The target is a GrpB family protein from Bacteria, and the sequence shown may be only one domain of it.
Target sequence: MTETVTIIPHQMRWADEFEAIAERLRAALGSLALRIDHIGSTSVPGLAAKDVIDVQITVEELDENVPQSLSDAGFVLKPFNRDHLPPGFDDVGEQWRKFFFREQEGERRAHIHVRRVGAANQRYALLFRDYLRAYPASAAAYGELKRRLAAGLADPDSYPDVKDPAVDLIYLAAEQWAEQTGWQPGA
Starting binder, a 65-residue minibinder: NIIKEFLSEDDMDEFYEIKKAFPPKGKVLLQMMKKADGFSEEDKEKFKEAIKTAIELAKILLKNQ

Computed backbone of the complex, before any changes:
Amino acid sequence: MTETVTIIPHQMRWADEFEAIAERLRAALGSLALRIDHIGSTSVPGLAAKDVIDVQITVEELDENVPQSLSDAGFVLKPFNRDHLPPGFDDVGEQWRKFFFREQEGERRAHIHVRRVGAANQRYALLFRDYLRAYPASAAAYGELKRRLAAGLADPDSYPDVKDPAVDLIYLAAEQWAEQTGWQPGA
Amino acid sequence: NIIKEFLSEDDMDEFYEIKKAFPPKGKVLLQMMKKADGFSEEDKEKFKEAIKTAIELAKILLKNQ
Repeated sequence: MTETVTIIPHQMRWADEFEAIAERLRAALGSLALRIDHIGSTSVPGLAAKDVIDVQITVEELDENVPQSLSDAGFVLKPFNRDHLPPGFDDVGEQWRKFFFREQEGERRAHIHVRRVGAANQRYALLFRDYLRAYPASAAAYGELKRRLAAGLADPDSYPDVKDPAVDLIYLAAEQWAEQTGWQPGA
Repeated sequence: NIIKEFLSEDDMDEFYEIKKAFPPKGKVLLQMMKKADGFSEEDKEKFKEAIKTAIELAKILLKNQ
């Protein structure tokens, strides 16, 4: 059977699972990790999501020391080295570069994104999370949309094709919110 | 007409209100429908139920402004 996308209600355990992953990542990276953040849908209370912990590691530079340290600790490098470019953004200055890792074998399923401090993709992930944390009704509506898309679509390739624009829909609102409130990607 | 293929008359009215109020959100909703036009007939039918929820999300996002 082809892979099925499953959206489950928000799980209280996701915060603790992130913290356990973050502890191992910080041990592996030391001072290379400027910050480690819980991102994506599992970081938003009340938001239904795939049961996968999304993590962002912010680094000063995307150099070989970072992936080497993570690989030495048993994390699995994947060949995805760029993020999707949202509509209206230019691919200038390598703003959408990343390293992407999966969990150690047999461990809690995680998507681990390594992004440069101050890059557009590093900001994007934090702004998306913080906006949805501030607007529970929007988070709930986004969760319902994901559930309907995942439950209804038979072809597993259909889900990403329509989920990505939905994320962009939210991000457009989040950018307006950031402008209005003075939001910054700080701590 | 992609819009007529995927939206009921009531949903079309709401879509055009969103597009008028915030054109980038209207463009994103249209892009979703254009992607869905390439789906199988089964998935097109299922997408018709989901697009109503996407329109509701866009309306909620506008209220946060």
Every structure and every outcome below is a computer prediction, and no laboratory measurement stands behind any of them.

Problem: The working design is the starting binder. The first mutation is K25Y, on helix 3. K25 lies against the target's L169, with the binder's P24 beside it on the target's L172. How does a tyrosine compare with the lysine here?

Solution: K25Y is predicted to improve binding, by a plain margin, and Y25 is carried forward. The new side chain hydrogen-bonds to the backbone of the target's L169 and rests against both L169 and L172, while P24 gives up its contact with L172. A likely reason is that an aromatic ring suits this leucine-lined patch better than a charged, flexible lysine.

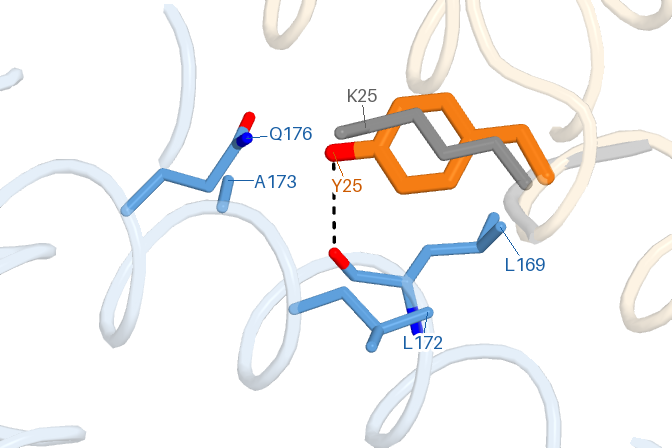
K25Y in close-up, with the old side chain in gray, the new one in orange and the target's L169, L172, A173 and Q176 in blue. In every panel, a dashed line is a polar contact in that particular model; the text goes by what most predictions agree on, which may be fewer bonds.

Problem: The next round tries V28L, one helical turn further along helix 3. V28 touches the target's P165, D168 and L169. What does a slightly larger aliphatic side chain do?

Solution: Predicted affinity is about the same, so V28 stays. L28 meets the same three target residues. Nearby, the binder's F22 moves its contact from the target's Q176 to L172. Both side chains are nonpolar and close in size, which probably explains why so little changes.

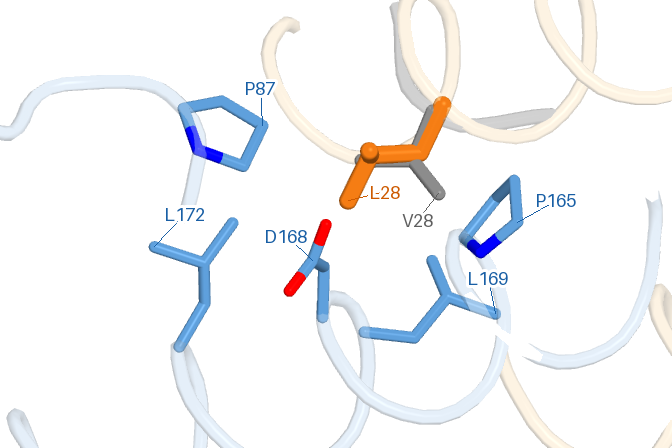
V28L in close-up, with the target's P87, P165, D168, L169 and L172.

Problem: F22 sits in the loop before helix 3 and packs against the target's Q176. The mutation is F22Y, which adds a hydroxyl group to the ring. Does the hydroxyl matter?

Solution: Not noticeably: the prediction puts the two level, and F22 is kept. Y22 still lies against Q176, and no hydrogen bond to the target appears. The ring is common to both residues and probably does most of the work.

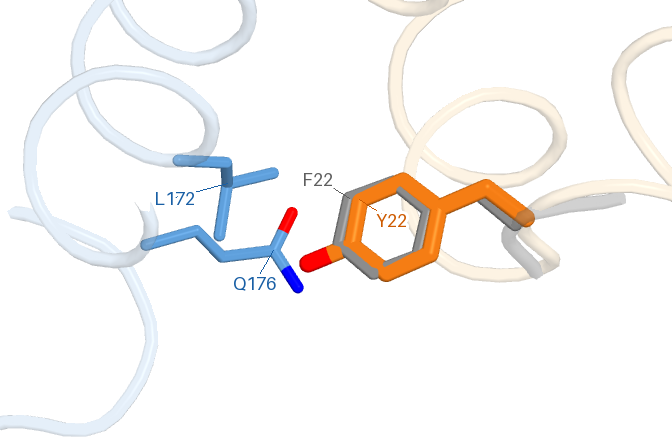
F22Y in close-up, with the target's L172 and Q176.

Problem: N64 is near the far end of helix 4. It hydrogen-bonds to the target's Y131 and S138 and also touches Y135. The mutation is N64F. Can an aromatic ring take over from the polar side chain?

Solution: N64F comes out behind in the prediction, by a plain margin, and the working design keeps N64. F64 still rests on Y135, but both hydrogen bonds are gone. Phenylalanine's side chain cannot form such bonds, so their loss is the likely cause.

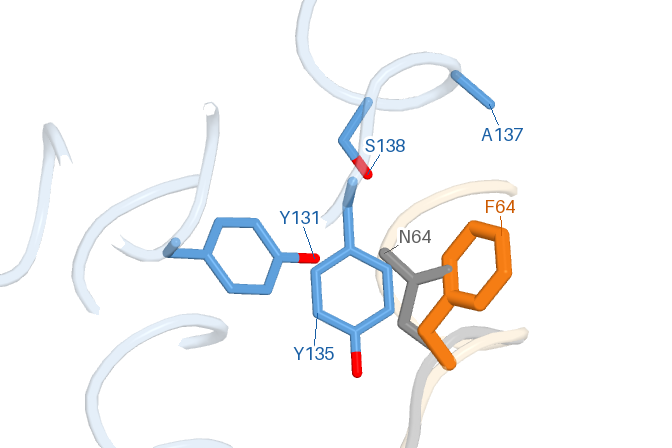
N64F in close-up, with the target's Y131, Y135, A137 and S138.

Problem: One turn earlier on helix 4, I60 packs against the target's A137 and S138. The mutation is I60V, which trims the side chain slightly. Is the missing bulk felt?

Solution: There is no clear change in predicted affinity, and I60 remains. V60 touches the same A137 and S138. Both residues are branched and nonpolar, so the small trim seems to be tolerated next to these small target side chains.

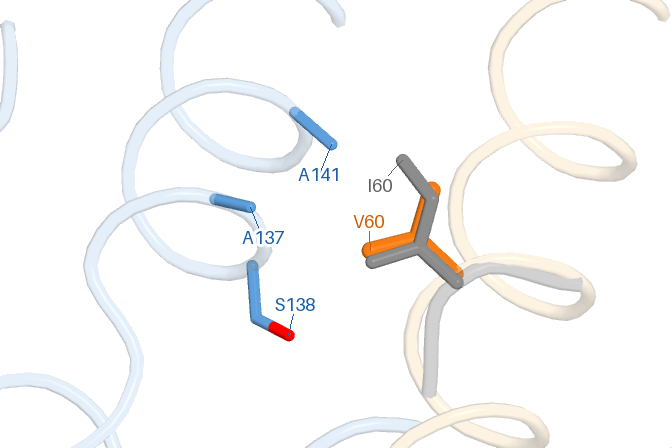
I60V in close-up, with the target's A137, S138 and A141.

Problem: This round returns to position 25 with Y25L. Y25 hydrogen-bonds to the backbone of the target's L169 and packs on L169 and L172. What happens when the ring and its hydroxyl are both replaced by leucine?

Solution: The prediction cannot separate the two, so Y25 stays. L25 loses the hydrogen bond but keeps its contacts with L169 and L172, and the binder's F22, P24 and L29 each pick up a leucine contact nearby. Nonpolar contact may therefore count for more here than the hydrogen bond, though the shifts around it make that uncertain.

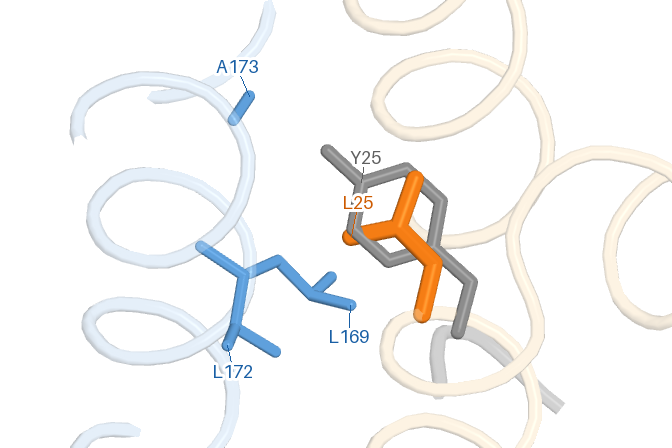
Y25L in close-up, with the target's L169, L172 and A173.

Problem: F39, in the loop between helices 3 and 4, packs on the target's L153, S158, D161 and V162. The mutation is F39H. Does a smaller, more polar ring hold its own?

Solution: It does, with predicted affinity about the same; F39 is retained. H39 now hydrogen-bonds to S158 and D161 but no longer touches L153 or V162. New polar contacts may offset the lost nonpolar ones, helped by the binder's M32 and F47, which both reach the target's L149.

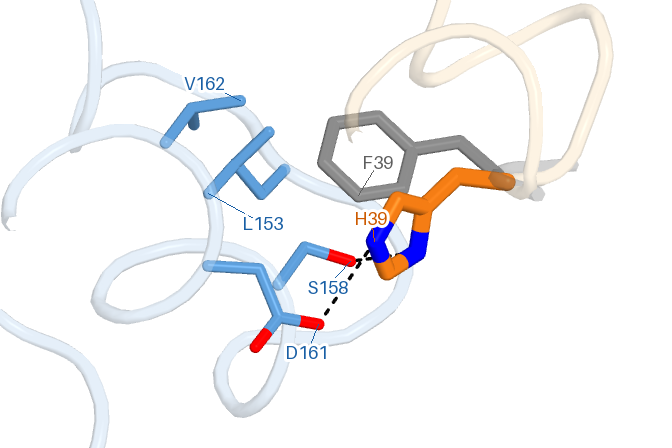
F39H in close-up, with the target's L153, S158, D161 and V162.

Problem: L29 is on helix 3, and only its edge comes near the target's L169. The mutation is L29K, putting a positive charge in place of a nonpolar side chain. How much can a residue with so little contact matter?

Solution: A great deal, it seems: L29K is predicted to impair binding severely, and L29 is kept. K29 has no lasting contact with the target, and neighbors shift too, with Y25 losing its hydrogen bond to L169. A charged side chain probably fits poorly where a nonpolar one sat, but the few contacts of L29 do not account for so large a drop.

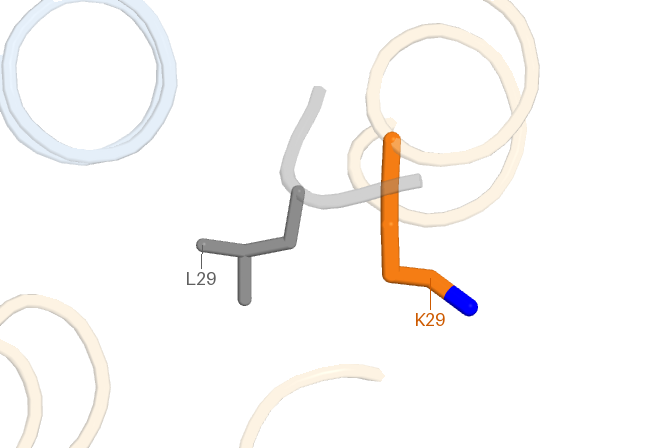
L29K in close-up, with the old binder laid onto the new pose and no target residue near enough to be drawn.

Problem: Position 25 comes up again, this time with Y25W. Y25 holds the backbone of the target's L169 by a hydrogen bond and packs on L169 and L172. What does a still larger aromatic side chain do?

Solution: Predicted affinity is much lower, and Y25 stays in place. On paper W25 looks well placed: it keeps the hydrogen bond and both leucine contacts, and adds the target's A173. Elsewhere, F39 loses D161 and D43 loses its hydrogen bond to S158. Tryptophan's extra bulk may push the binder slightly out of position, but that is only an inference.

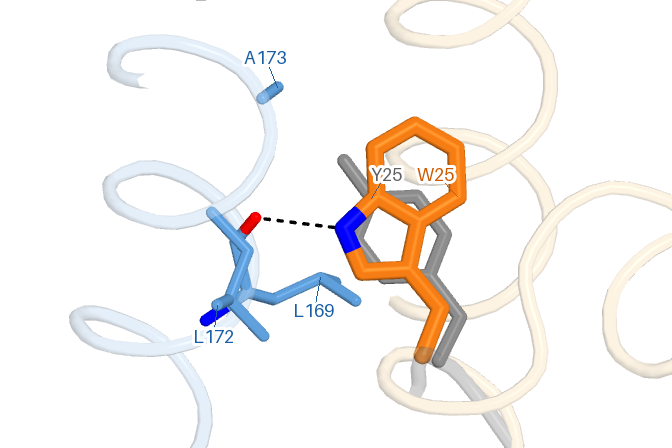
Y25W in close-up, with the target's L169, L172 and A173.

Problem: N64 is tested with another nonpolar side chain, N64I. The asparagine hydrogen-bonds to the target's Y131 and S138 and touches Y135. Does a branched aliphatic residue do the job?

Solution: N64I comes out far behind in the prediction, so N64 is kept. I64 packs on both Y131 and Y135, yet the hydrogen bonds disappear, and the binder's I60 loses its contact with S138. As with phenylalanine, a side chain unable to hydrogen-bond is the likely weakness.

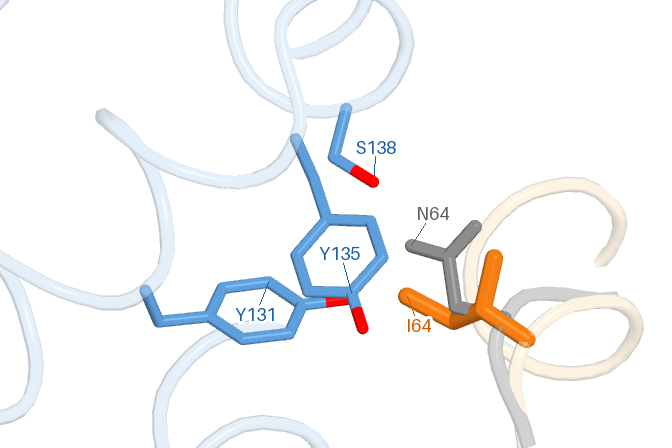
N64I in close-up, with the target's Y131, Y135 and S138.

Problem: The same asparagine, with the same contacts to Y131, S138 and Y135, now meets the mutation N64P. What does proline bring to this end of the helix?

Solution: N64P is predicted to impair binding, plainly though not drastically, and the working design is unchanged. P64 has no lasting contact with the target at all. Proline is small and its side chain cannot hydrogen-bond, so everything N64 supplied is probably lost.

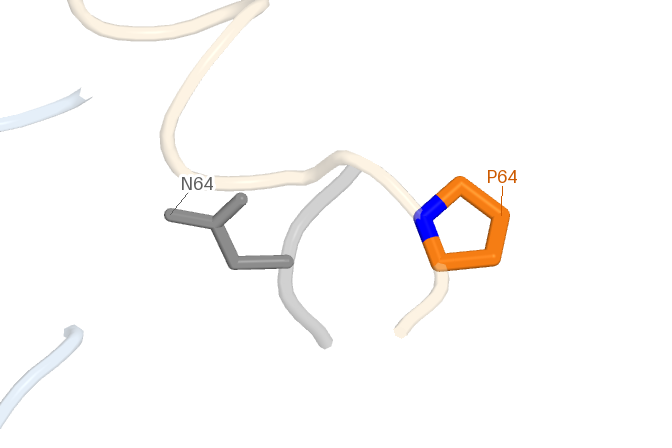
N64P in close-up, with the old binder laid onto the new pose and no target residue near enough to be drawn.

Problem: I60, which packs on the target's A137 and S138, is now exchanged for a longer, more flexible side chain: I60M. Does the different shape matter?

Solution: Predicted affinity holds steady, and I60 stays. M60 touches the target's A141 instead, while the binder's L57 picks up S138. Methionine is also nonpolar, which probably lets it settle among these small target residues by another route.

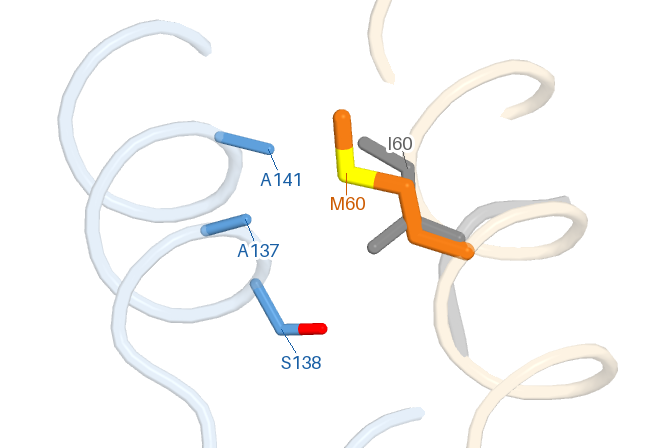
I60M in close-up, with the target's A137, S138 and A141.

Problem: L29, which just brushes the target's L169, is tested again with L29Q. Glutamine is polar but carries no charge. Is it easier to accept than lysine?

Solution: No: predicted affinity is again much lower, and L29 is kept. Q29 makes no lasting contact with the target, Y25 loses its hydrogen bond to L169, and F39 loses L153. Since both polar replacements fare badly, a nonpolar residue seems to be needed here, perhaps as much for the binder's own packing as for the target. The contacts alone do not settle it.

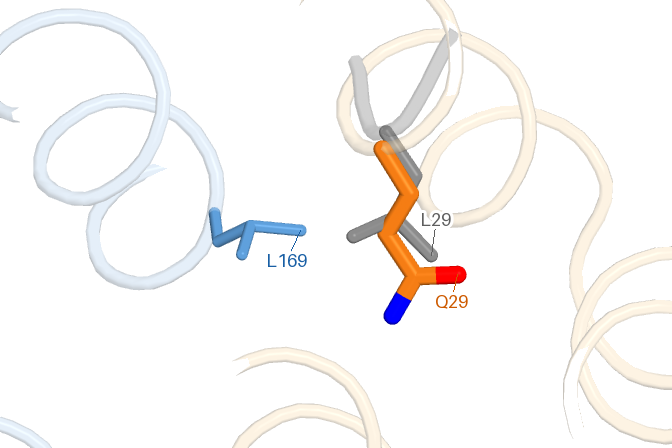
L29Q in close-up, with the target's L169.

Problem: L57 lies midway along the contact made by helix 4, against the target's A141, Y142 and I170. The mutation is L57W. Is there space for a large aromatic ring?

Solution: L57W is predicted to impair binding severely, and L57 remains. The model no longer settles on a trustworthy placement for the binder, so no new contacts can be read. Tryptophan is much bulkier than leucine, and crowding is the likely cause.

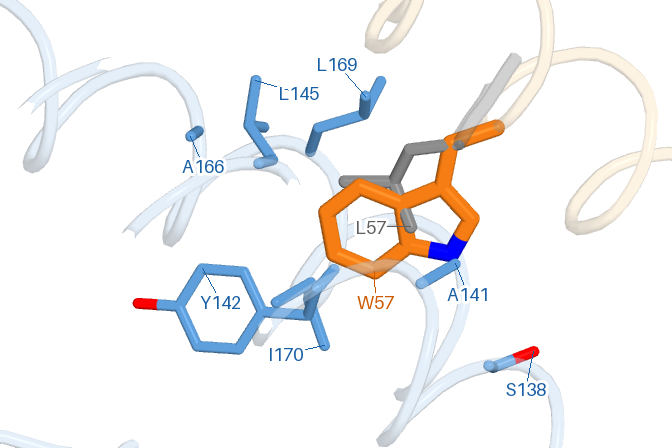
L57W in close-up, with the target's S138, A141, Y142, L145, A166, L169 and I170.

Problem: D43, at the start of helix 4, hydrogen-bonds to the backbone of the target's A154 and D155 and to S158, and packs on L153 and A154. The mutation is D43E, which keeps the negative charge on a longer side chain. Is the extra length a help or a hindrance?

Solution: D43E comes out ahead in the prediction, by a plain margin, and E43 joins Y25 in the working design. E43 itself touches less, keeping only the A154 backbone hydrogen bond and its packing on A154. Elsewhere, the binder's K35 forms a salt bridge with the target's D161 and M32 reaches A166, while F39 gives up S158, D161 and V162. The gain may come from this resettling, but the contacts do not prove it.

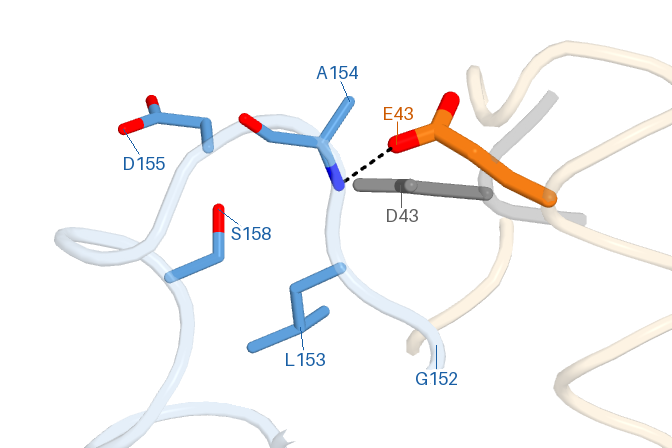
D43E in close-up, with the target's G152, L153, A154, D155 and S158.

Problem: With E43 in place, V28L is tried again. V28 packs on the target's P165, D168 and L169. Does the new background change the answer?

Solution: It does not: the two are level in the prediction, and V28 stays. L28 keeps D168 and L169 but loses P165, while F22 loses Q176 and F47 loses V162. Two similar nonpolar side chains again appear interchangeable.

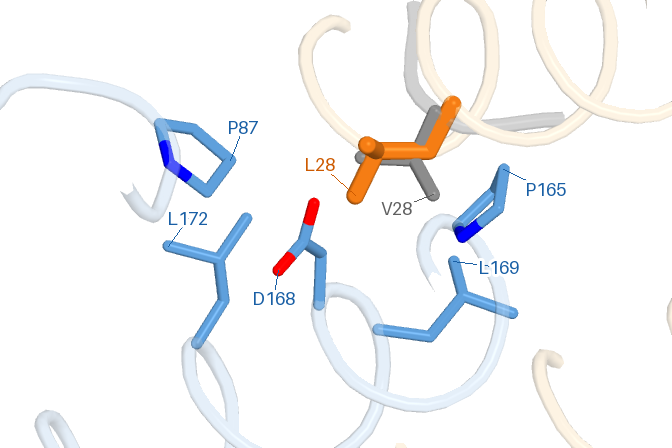
V28L in the newer working design, with the target's P87, P165, D168, L169 and L172.

Problem: K46, on helix 4, rests against the target's G152. The mutation is K46R, one positively charged side chain for another. Does it matter which one is used?

Solution: Apparently not, as predicted affinity is about the same and K46 is kept. R46 touches the same G152 and gains nothing more. With the charge preserved and the contact unchanged, a neutral result is unsurprising.

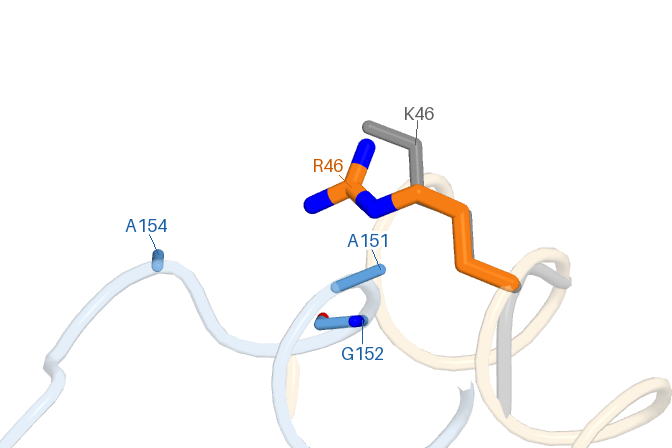
K46R in close-up, with the target's A151, G152 and A154.

Problem: M32, on helix 3, packs on the target's P165 and A166. The mutation is M32L, which is nonpolar too but shorter. Is the methionine's reach needed?

Solution: The prediction shows no clear difference, and M32 stays. L32 keeps P165 but loses A166. Either nonpolar side chain seems adequate at this spot.

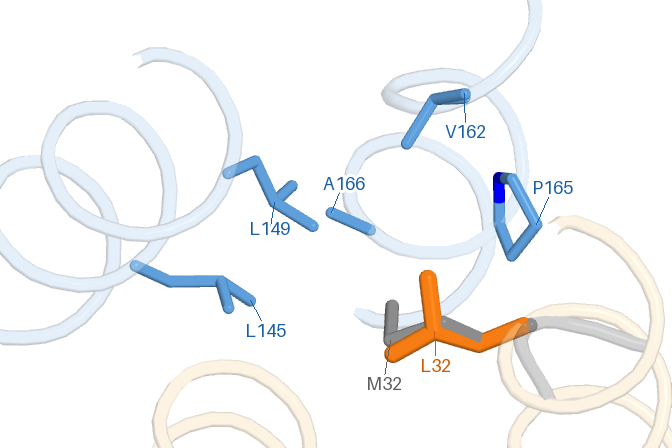
M32L in close-up, with the target's L145, L149, V162, P165 and A166.

The best design overall is the starting binder with K25Y and D43E, and its predicted binding is far better than the starting binder's.
Final binder sequence: NIIKEFLSEDDMDEFYEIKKAFPPYGKVLLQMMKKADGFSEEEKEKFKEAIKTAIELAKILLKNQ

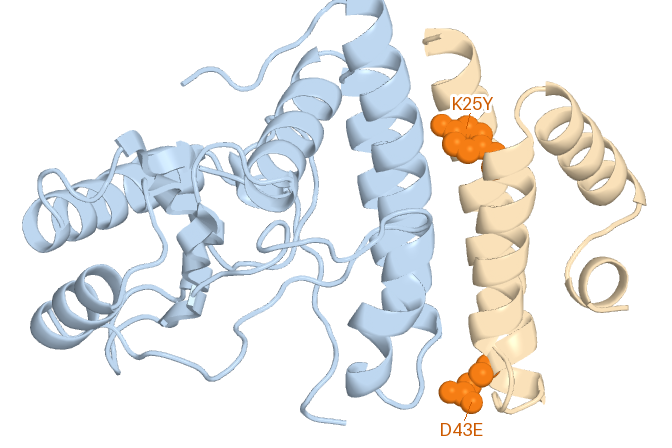
The whole final complex, with the target in pale blue, the binder in pale orange and the side chains that differ from the start as orange spheres.

What does this target want from a binder? The predictions favor two helices that lay nonpolar side chains along its surface, with polar groups at a few chosen points.

On helix 3, position 25 favors a medium-sized side chain against L169 and L172: tyrosine beats lysine, leucine matches tyrosine, and tryptophan does much worse. Position 28 accepts valine or leucine, and position 32 methionine or leucine. Position 29 should stay nonpolar, since lysine and glutamine both fare very badly, although its few contacts do not explain why.

In the loops, a phenylalanine or tyrosine serves at position 22, and a phenylalanine or histidine at position 39.

On helix 4, position 43 favors glutamate over aspartate near A154, for reasons that remain unclear. Position 46 accepts lysine or arginine. Position 57 favors leucine and has no evident space for tryptophan, while position 60 accepts isoleucine, valine or methionine beside A137 and S138. At position 64, asparagine is favored for its hydrogen bonds to Y131 and S138; phenylalanine, isoleucine and proline all lose them and all fall behind.

The main things to avoid are tryptophan at positions 25 and 57, polar side chains at 29, and side chains at 64 that cannot hydrogen-bond. A further caution comes from Y25W, which gains contacts and still falls far behind: more contact does not by itself mean stronger predicted binding.